The target is the bacterial addiction module toxin RelE.

Target sequence: MKWRIDFSINAYKFIEKQNVKDKVIGELRKLILKLKGDSINVNLKKLEGEWKGYYRLRKGKIRIIFEINTGKKVLYVERVDFRGNVYK

Starting binder sequence: DDVYVSALYELMEKSPRFYRLMEKLARKFKKVKRRLRTLEQMREYMKLTREFYIESKDKVDELVEKGASLEKIMKEVEKIHRKYLKKIRKLV

Predicted starting complex, target first:
């Protein structure tokens, strides 16, 4: 069964506005290969506090905040932003 | 390499009408989000909204595969949204 990448509306808006679809999907694909047992390194961090249960991938200035549902094989992308662009 | 993006995402790209529906439905959730007061309420809200999107994407994939009309797809997504909005409103 294939893995599906799902996006919140806010993540979708950022991806389309910044034209970073290929970069975001590319990093998530690398994570899926790692989850399947490939020896691939990704910049992954488990989040705490408000984001407990979520993970962060980072590629350059791009941050991807998402959840992993292994039962349904879904990566749910909650937020995408640029590092340092959180304010204003 | 077996990775795909949901038909819902593609439909938002192709149909401004569908995109506006999804944006409207998200705004209805956001109105309730503004009333949340505890971390536990926020976590449950995020869980429910996540479940809405996953269930909606599963349904849209099914309907697109069956050749359903845009109107049918929109109606089914709205039905799922009503179910989750009811649950989300109970948080406050």
């Amino acid at each position: 069964m294939k893995w599906r990448i799902d996006f919140s509306i806010n993540a979708y808006k950022f991806i389309e506005k910044q034209n970073v679809k290929d970069k975001v999907i590319g990093e998530l694909r690398k994570l899926i290969l790692k989850l399947k047992g490939d020896s691939i390194n990704v910049n992954l961090k488990k989040l705490e506090g408000e984001w407990k249960g979520y993970y962060r991938l980072r590629k350059g200035k791009i941050r991807i905040i998402f959840e992993i549902n292994t039962g349904k094989k879904v990566l749910y992308v909650e937020r995408v932003d640029f590092r340092g662009n959180v304010y204003k | 390499d077996d990775v795909y993006v949901s038909a819902l995402y593609e439909l938002m790209e192709k149909s401004p009408r569908f995109y506006r529906l999804m944006e409207k439905l998200a705004r209805k959730f956001k109105k309730v989000k503004r009333r949340l007061r505890t971390l536990e309420q926020m976590r449950e809200y995020m869980k429910l909204t996540r479940e809405f999107y996953i269930e909606s994407k599963d349904k849209v994939d099914e309907l697109v595969e069956k050749g359903a009309s845009l109107e049918k797809i929109m109606k089914e997504v709205e039905k799922i949204h009503r179910k989750y909005l009811k649950k989300i409103r109970k948080l406050v």

All structures and binding effects described here were computed, not measured.

## Step 1: R43N and M46R

Both mutations fell in the binder's third helix. R43 hydrogen-bonded to the backbone of RelE's G49 and lay against its similarly charged K52, while binder M46 rested on the target's W51 and Y54.

Predicted affinity was about the same, so the starting design remained the template, the best design so far. N43 made no lasting contact. R46 kept both aromatic neighbours and added a salt bridge and hydrogen bond to target E50. Gains and losses may have cancelled.

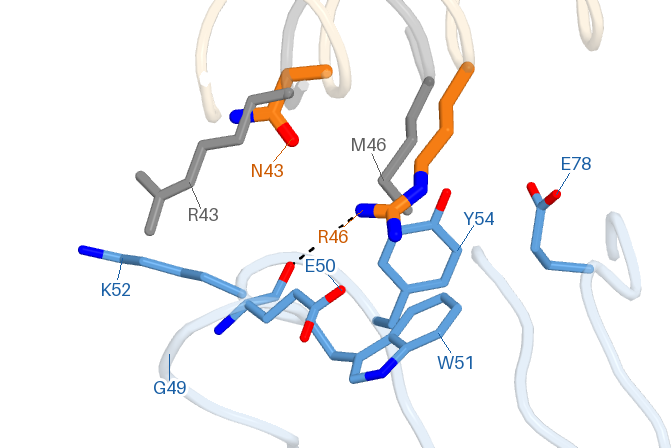
R43N and M46R, with old side chains in gray, new ones in orange, and target residues including G49, E50, W51, K52 and Y54 in blue. Throughout, dashed lines are the polar contacts of just the one model drawn; some don't hold up in repeat predictions, and the text doesn't count them.

## Step 2: D58S

Further along the third helix, D58 formed a salt bridge with RelE's R4. With serine there, the design scored below the template. The binder could no longer be placed reliably on the target, so the missing charge pair is a plausible but unconfirmed cause.

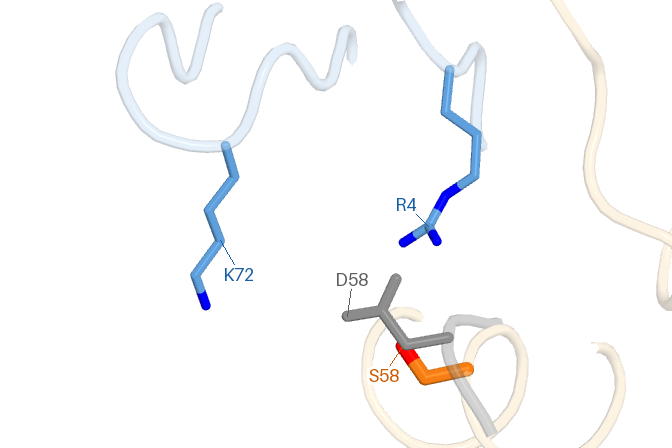
D58S beside target residues R4 and K72.

## Step 3: M42K

M42, also in the third helix, had no consistent contact with RelE. Changing it to lysine made the modelled interaction much stronger, and this design became the template.

K42 lay against target E50, as binder R43 now did too, and binder D2 gained a salt bridge to target R29. A positive side chain probably suited the acidic E50 better than methionine, although K42 formed no salt bridge itself.

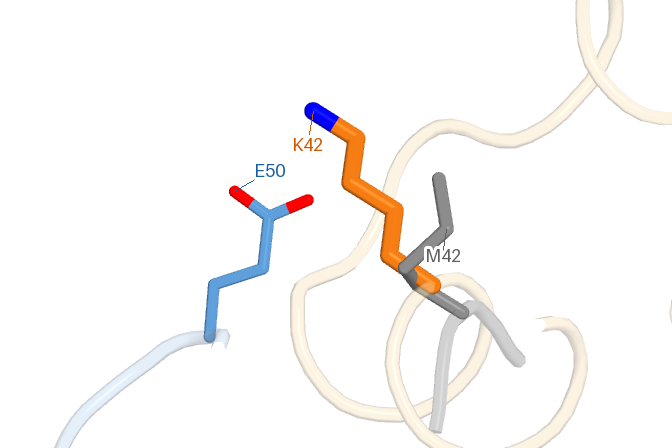
M42K next to the target's E50.

## Step 4: M46L and D58S

In the new template, binder M46 touched RelE's E50, W51, Y54 and E78, and binder D58 paired with both R4 and K72 on the target.

The predicted effect of mutating both was strongly negative. L46 reached only W51 and E78, and S58 had no stable partner. Either loss could have mattered, and this step could not separate them.

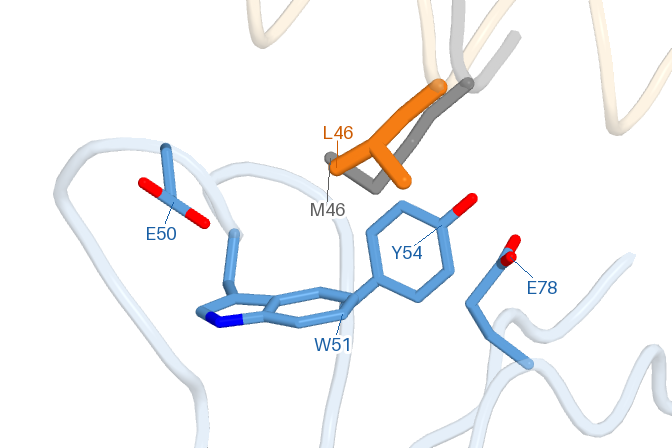
M46L among target residues E50, W51, Y54 and E78.

## Step 5: M46L

Here the only mutation was at the methionine lying across RelE's E50, W51, Y54 and E78. The design scored far below the template.

Leucine again lost E50 and Y54, and binder I54 lost a backbone hydrogen bond to target R4. A shorter, branched side chain may have fitted this template less well than flexible methionine, though the missing contacts need not be the whole explanation.

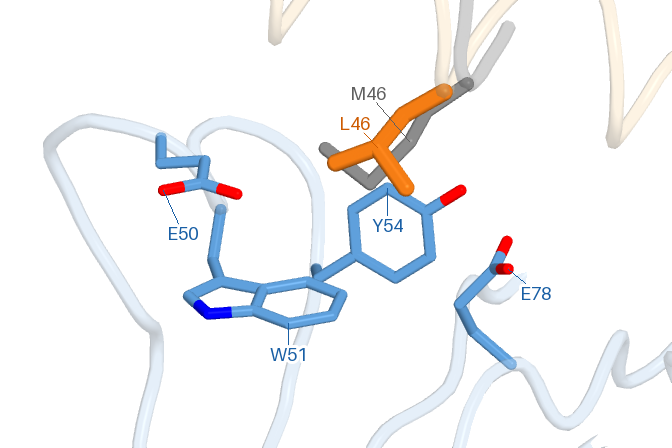
M46L with RelE's E50, W51, Y54 and E78.

## Step 6: Y4L and L39D

Y4, on the binder's strand, made backbone hydrogen bonds with RelE's W3 and I5 and leaned on its K2, W3 and R4. L39, in the third helix, touched the target loop at G49 and E50.

Predicted affinity was much lower, and no dependable binding arrangement emerged. Losing the aromatic ring may have cost packing, and aspartate may have been repelled by E50, but neither effect was isolated.

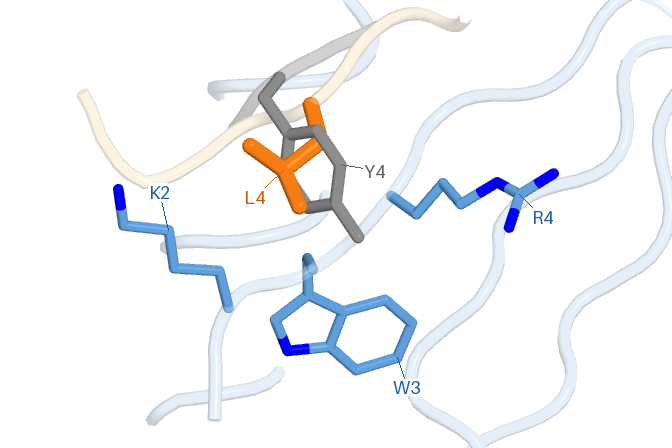
Y4L alongside target residues K2, W3 and R4.

## Step 7: D58S

Serine was tried alone on the template carrying K42, where binder D58 bridged to RelE's R4 and K72. The modelled interaction got much weaker.

S58 held neither partner, and the hydrogen bond from binder R50 to target Y54 also disappeared. A small neutral side chain apparently could not replace a carboxylate beside two positive charges.

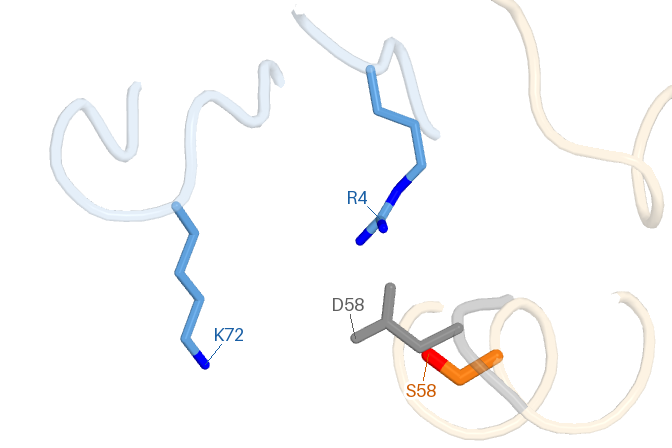
D58S near RelE's R4 and K72.

## Step 8: Y4E and M22Q

Binder Y4 lay along the target's K2, W3 and R4, while M22, in the second helix, only grazed target I9. Together, these mutations were expected to hurt badly.

E4 preserved the backbone pairing but packed only against R4, and Q22 stayed at the fringe of I9. The lost tyrosine packing seems the likelier cause, though an effect of M22Q cannot be excluded.

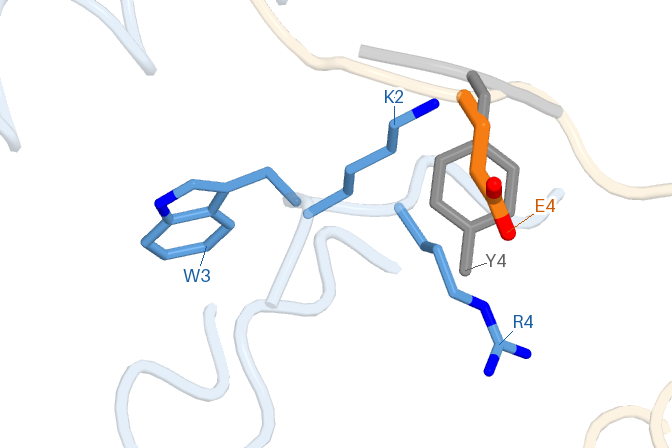
Y4E with the target's K2, W3 and R4.

## Step 9: E13R and M46L

E13, in the binder's first helix, sat near another negative charge, RelE's E16. Binder M46 still covered the target patch around W51 and Y54. The double mutant scored above the template and replaced it.

R13 made a backbone hydrogen bond with target Y12, binder Y9 gained contacts with target I15 and E16, and L46 touched Y54 as well as W51 and E78. Since M46L alone had hurt the same template, E13R made the difference, probably by relieving repulsion with E16.

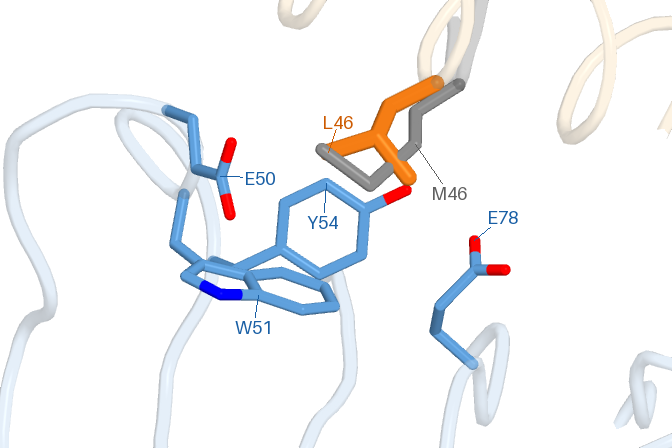
M46L shown against target E50, W51, Y54 and E78.

## Step 10: D58S

With R13 and L46 carried forward, binder D58 still paired with RelE's R4 and K72. Replacing it with serine left predicted affinity far lower.

S58 merely brushed R4. A salt bridge appeared between binder K42 and target E50, but it evidently did not make up for the lost charge pairs.

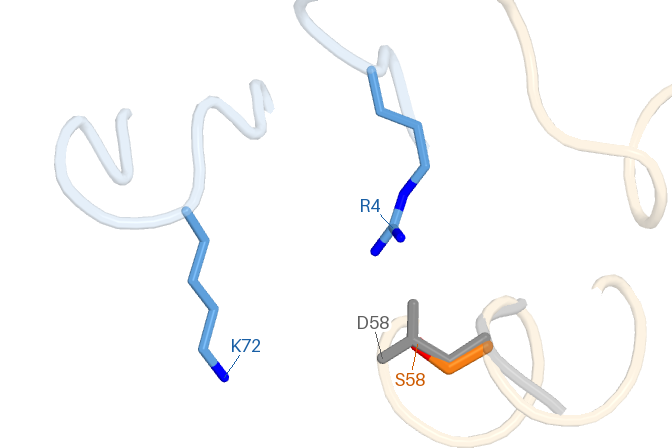
D58S and the neighbouring target residues R4 and K72.

## Step 11: Y9F and D58S

Y9, in the first helix, nestled among RelE's F7, Y12, I15, E16 and K21 and hydrogen-bonded to E16. Binder D58 held its salt bridges to target R4 and K72.

The predicted effect was strongly negative, and the binder's position was too uncertain to read contacts from. D58S alone had already been very costly, so this said little about removing the tyrosine's hydroxyl.

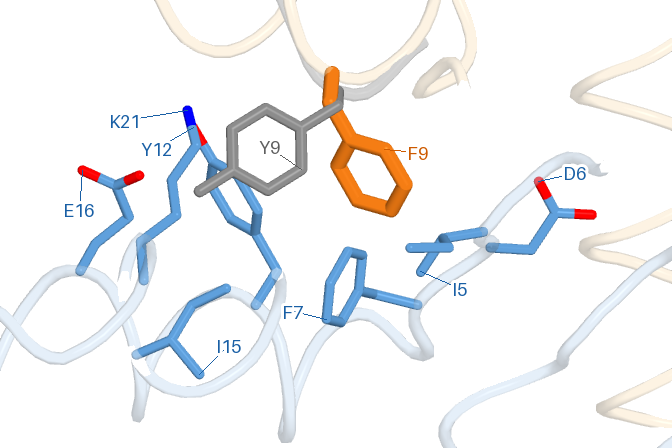
Y9F amid target residues including F7, Y12, I15, E16 and K21.

## Step 12: K57L and D58Q

In the third helix, K57 touched RelE's D6 and hydrogen-bonded to the backbone of its F7, while D58 engaged target R4 and K72. Mutating both made the modelled interaction far weaker.

L57 rested on R4 and D6, but Q58 hardly reached R4. Glutamine is polar yet uncharged, so the result fitted a need for negative charge at position 58, although K57L may have contributed.

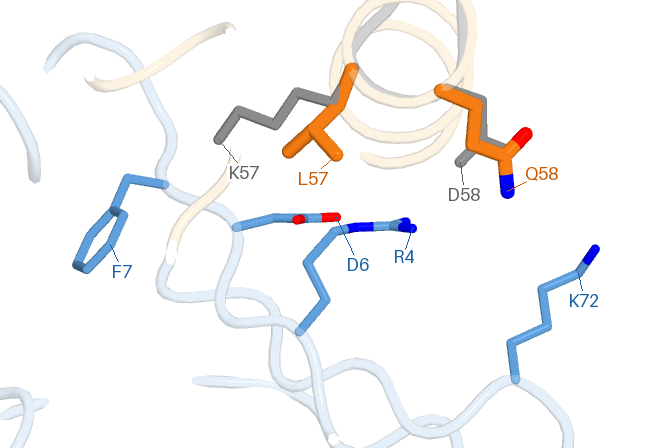
K57L and D58Q with target residues R4, D6, F7 and K72.

## Step 13: T49K and K57A

T49, in the third helix, only skimmed RelE's Y76, and binder K57 contacted the target's D6 and F7. Predicted affinity was much higher with this pair, and both mutations entered the template.

K49 formed a salt bridge with target E78, while A57 made only glancing contact with R4 and D6. Binder S6 gained a backbone hydrogen bond to target I5, extending the strand pairing. A smaller residue at 57 may have let the strands settle together, but neither mutation was tested alone.

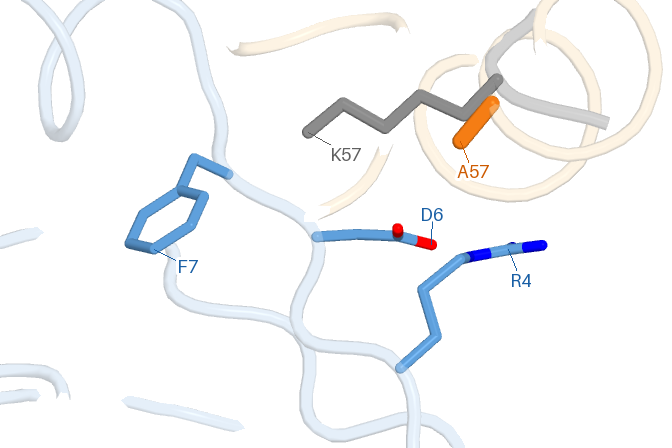
K57A beside RelE's R4, D6 and F7.

## Step 14: L46R

By now, binder L46 touched only the target's W51. Arginine scored about level with the template, so leucine stayed.

R46 spread across RelE's E50, W51, Y54 and E78, adding a salt bridge and a hydrogen bond to E50. These extra contacts brought no predicted gain, perhaps because taking a charged group partly out of water has a cost of its own.

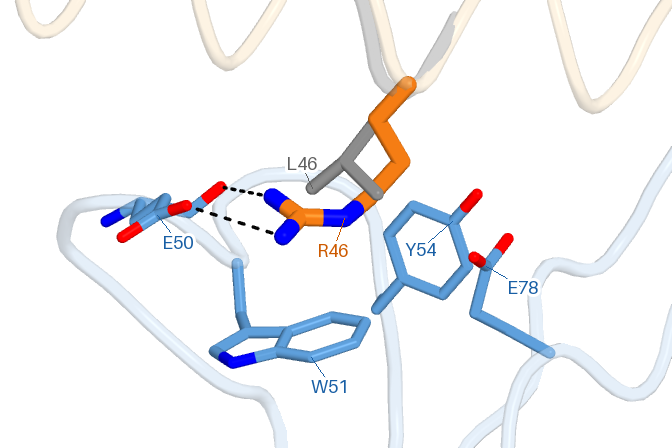
L46R among the target's E50, W51, Y54 and E78.

## Step 15: K49E

This mutation reversed the charge of binder K49, the salt-bridge partner of RelE's E78. The predicted effect was roughly neutral, and the template kept lysine.

E49 sat near E78 despite their like charges, and binder L46 regained contact with target Y54. The salt bridge therefore seemed dispensable, suggesting that step 13 owed more to K57A or to the removal of threonine.

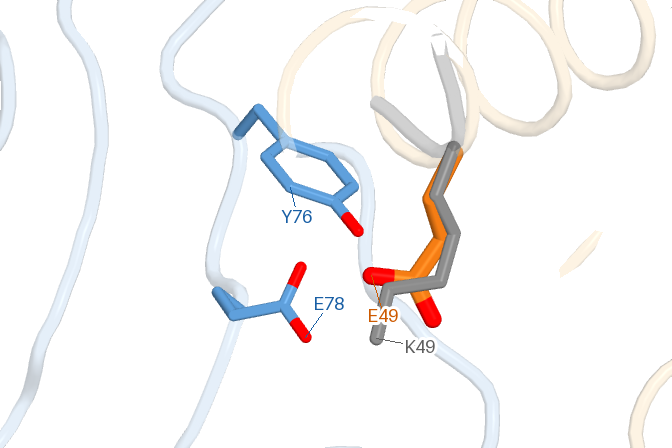
K49E near target residues Y76 and E78.

## Step 16: D1G and R13Q

D1, at the binder's tip, scarcely met RelE's K2. Binder R13 lay against target Y12 and E16, close to the positive K21. Predicted affinity hardly moved, and neither mutation was kept.

G1 remained peripheral. Q13 retained the contacts with Y12 and E16 and added a hydrogen bond to E16. This supported the idea that position 13 benefited more from losing a negative charge than from gaining a positive one.

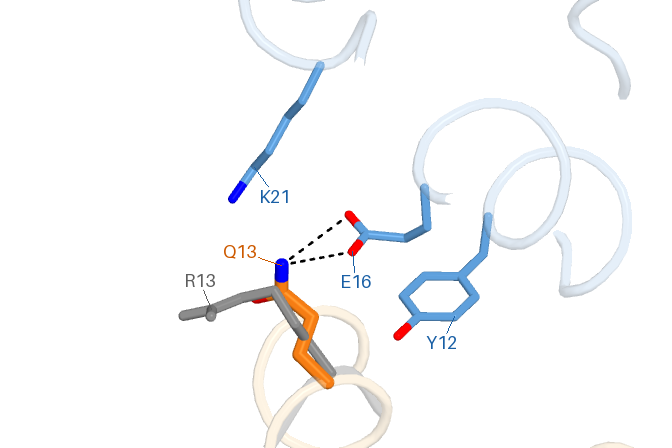
R13Q with RelE's Y12, E16 and K21.

## Step 17: M12F and D61Y

M12, in the first helix, touched RelE's Y12 and shared a backbone hydrogen bond with it. D61, in the third, formed a salt bridge with target R4. The modelled interaction was about as strong after both mutations, leaving the template unchanged.

F12 packed against target I9 and Y12, while Y61 found no regular partner. Unless phenylalanine masked a loss, the salt bridge from D61 mattered less than those from D58.

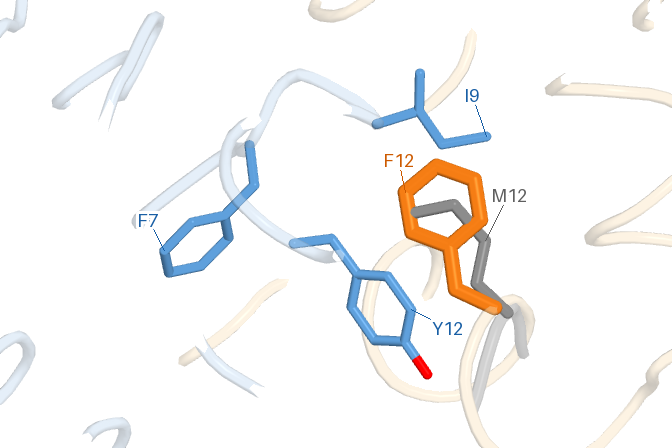
M12F next to target residues F7, I9 and Y12.

## Step 18: V5A

V5, on the binder's strand, sat against RelE's hydrophobic F7 and I25. Trimming it to alanine was expected neither to help nor to hurt, and valine was retained.

A5 made only faint contacts, while binder Y9 picked up target I15. Small adjustments nearby may have absorbed the loss of bulk.

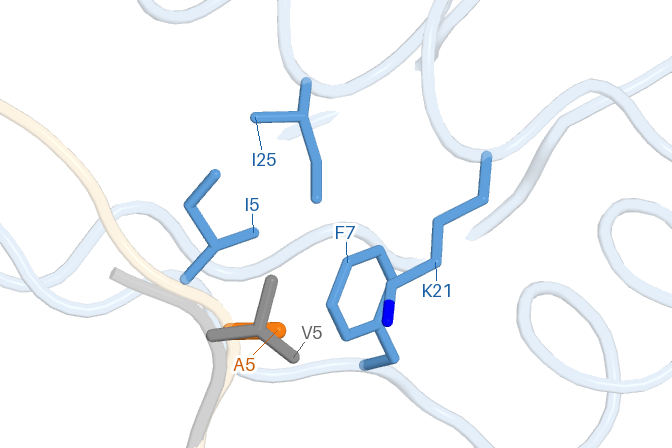
V5A with the target's I5, F7, K21 and I25.

## Step 19: D1Y and I54V

Binder D1 lay just within reach of RelE's K2. I54, in the third helix, touched target K72, V74 and Y76 and made a backbone hydrogen bond with R4. The variant scored on a par with the template and was not adopted.

Y1 stayed marginal, and V54 lost V74 but kept the other contacts. The smaller branched side chain apparently did much the same job.

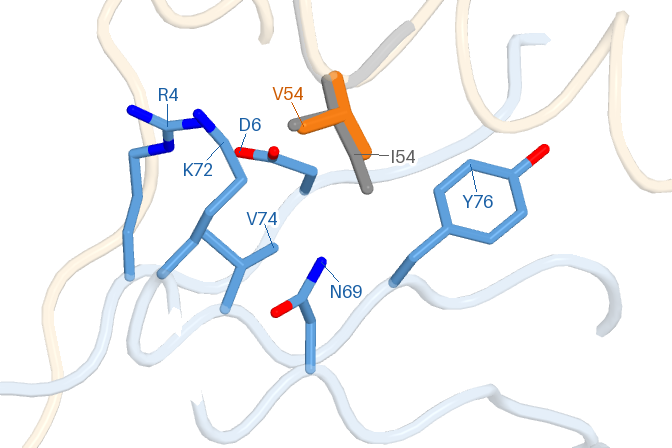
I54V among target residues including R4, K72, V74 and Y76.

## What the predictions favor

The best design came from step 13. It carried E13R, M42K, M46L, T49K and K57A, and its predicted affinity was far higher than that of the starting binder.

Final binder sequence: DDVYVSALYELMRKSPRFYRLMEKLARKFKKVKRRLRTLEQKREYLKLKREFYIESADKVDELVEKGASLEKIMKEVEKIHRKYLKKIRKLV

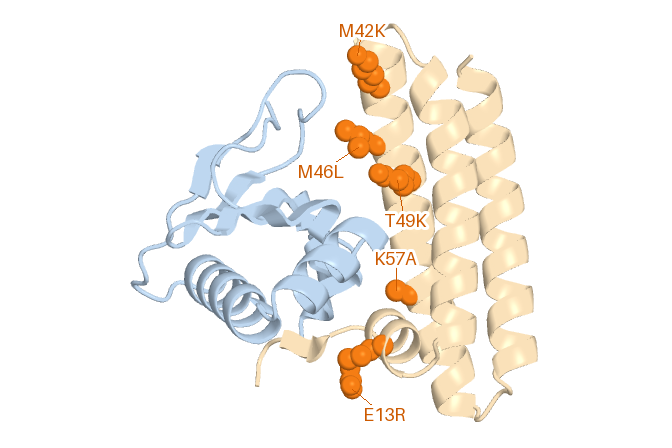
The whole final complex, with RelE in pale blue, the binder in pale orange and side chains that differ from the start as orange spheres.

The predictions favored a binder whose strand paired with RelE's W3 and I5, probably helped by the aromatic ring of binder Y4. The clearest requirement was aspartate at binder position 58, facing target R4 and K72. Binder Y9 and Y19 also packed around target Y12, and binder R50 and Y53 against target Y76, though their individual contributions were not tested.

Around this core, the predictions favored lysine at binder position 42, near target E50, and arginine or glutamine at 13, near target E16. Alanine at 57 was favored together with lysine or glutamate at 49. Position 46 depended on context: leucine alone was much poorer than methionine, yet was tolerated alongside R13, where arginine did no better. Binder positions 1, 5, 12, 54 and 61 accepted the substitutions tried.

By these predictions, the things to avoid were a neutral residue at 58, an acid at 13 and, less certainly, a nonaromatic residue at 4 or an acid at 39.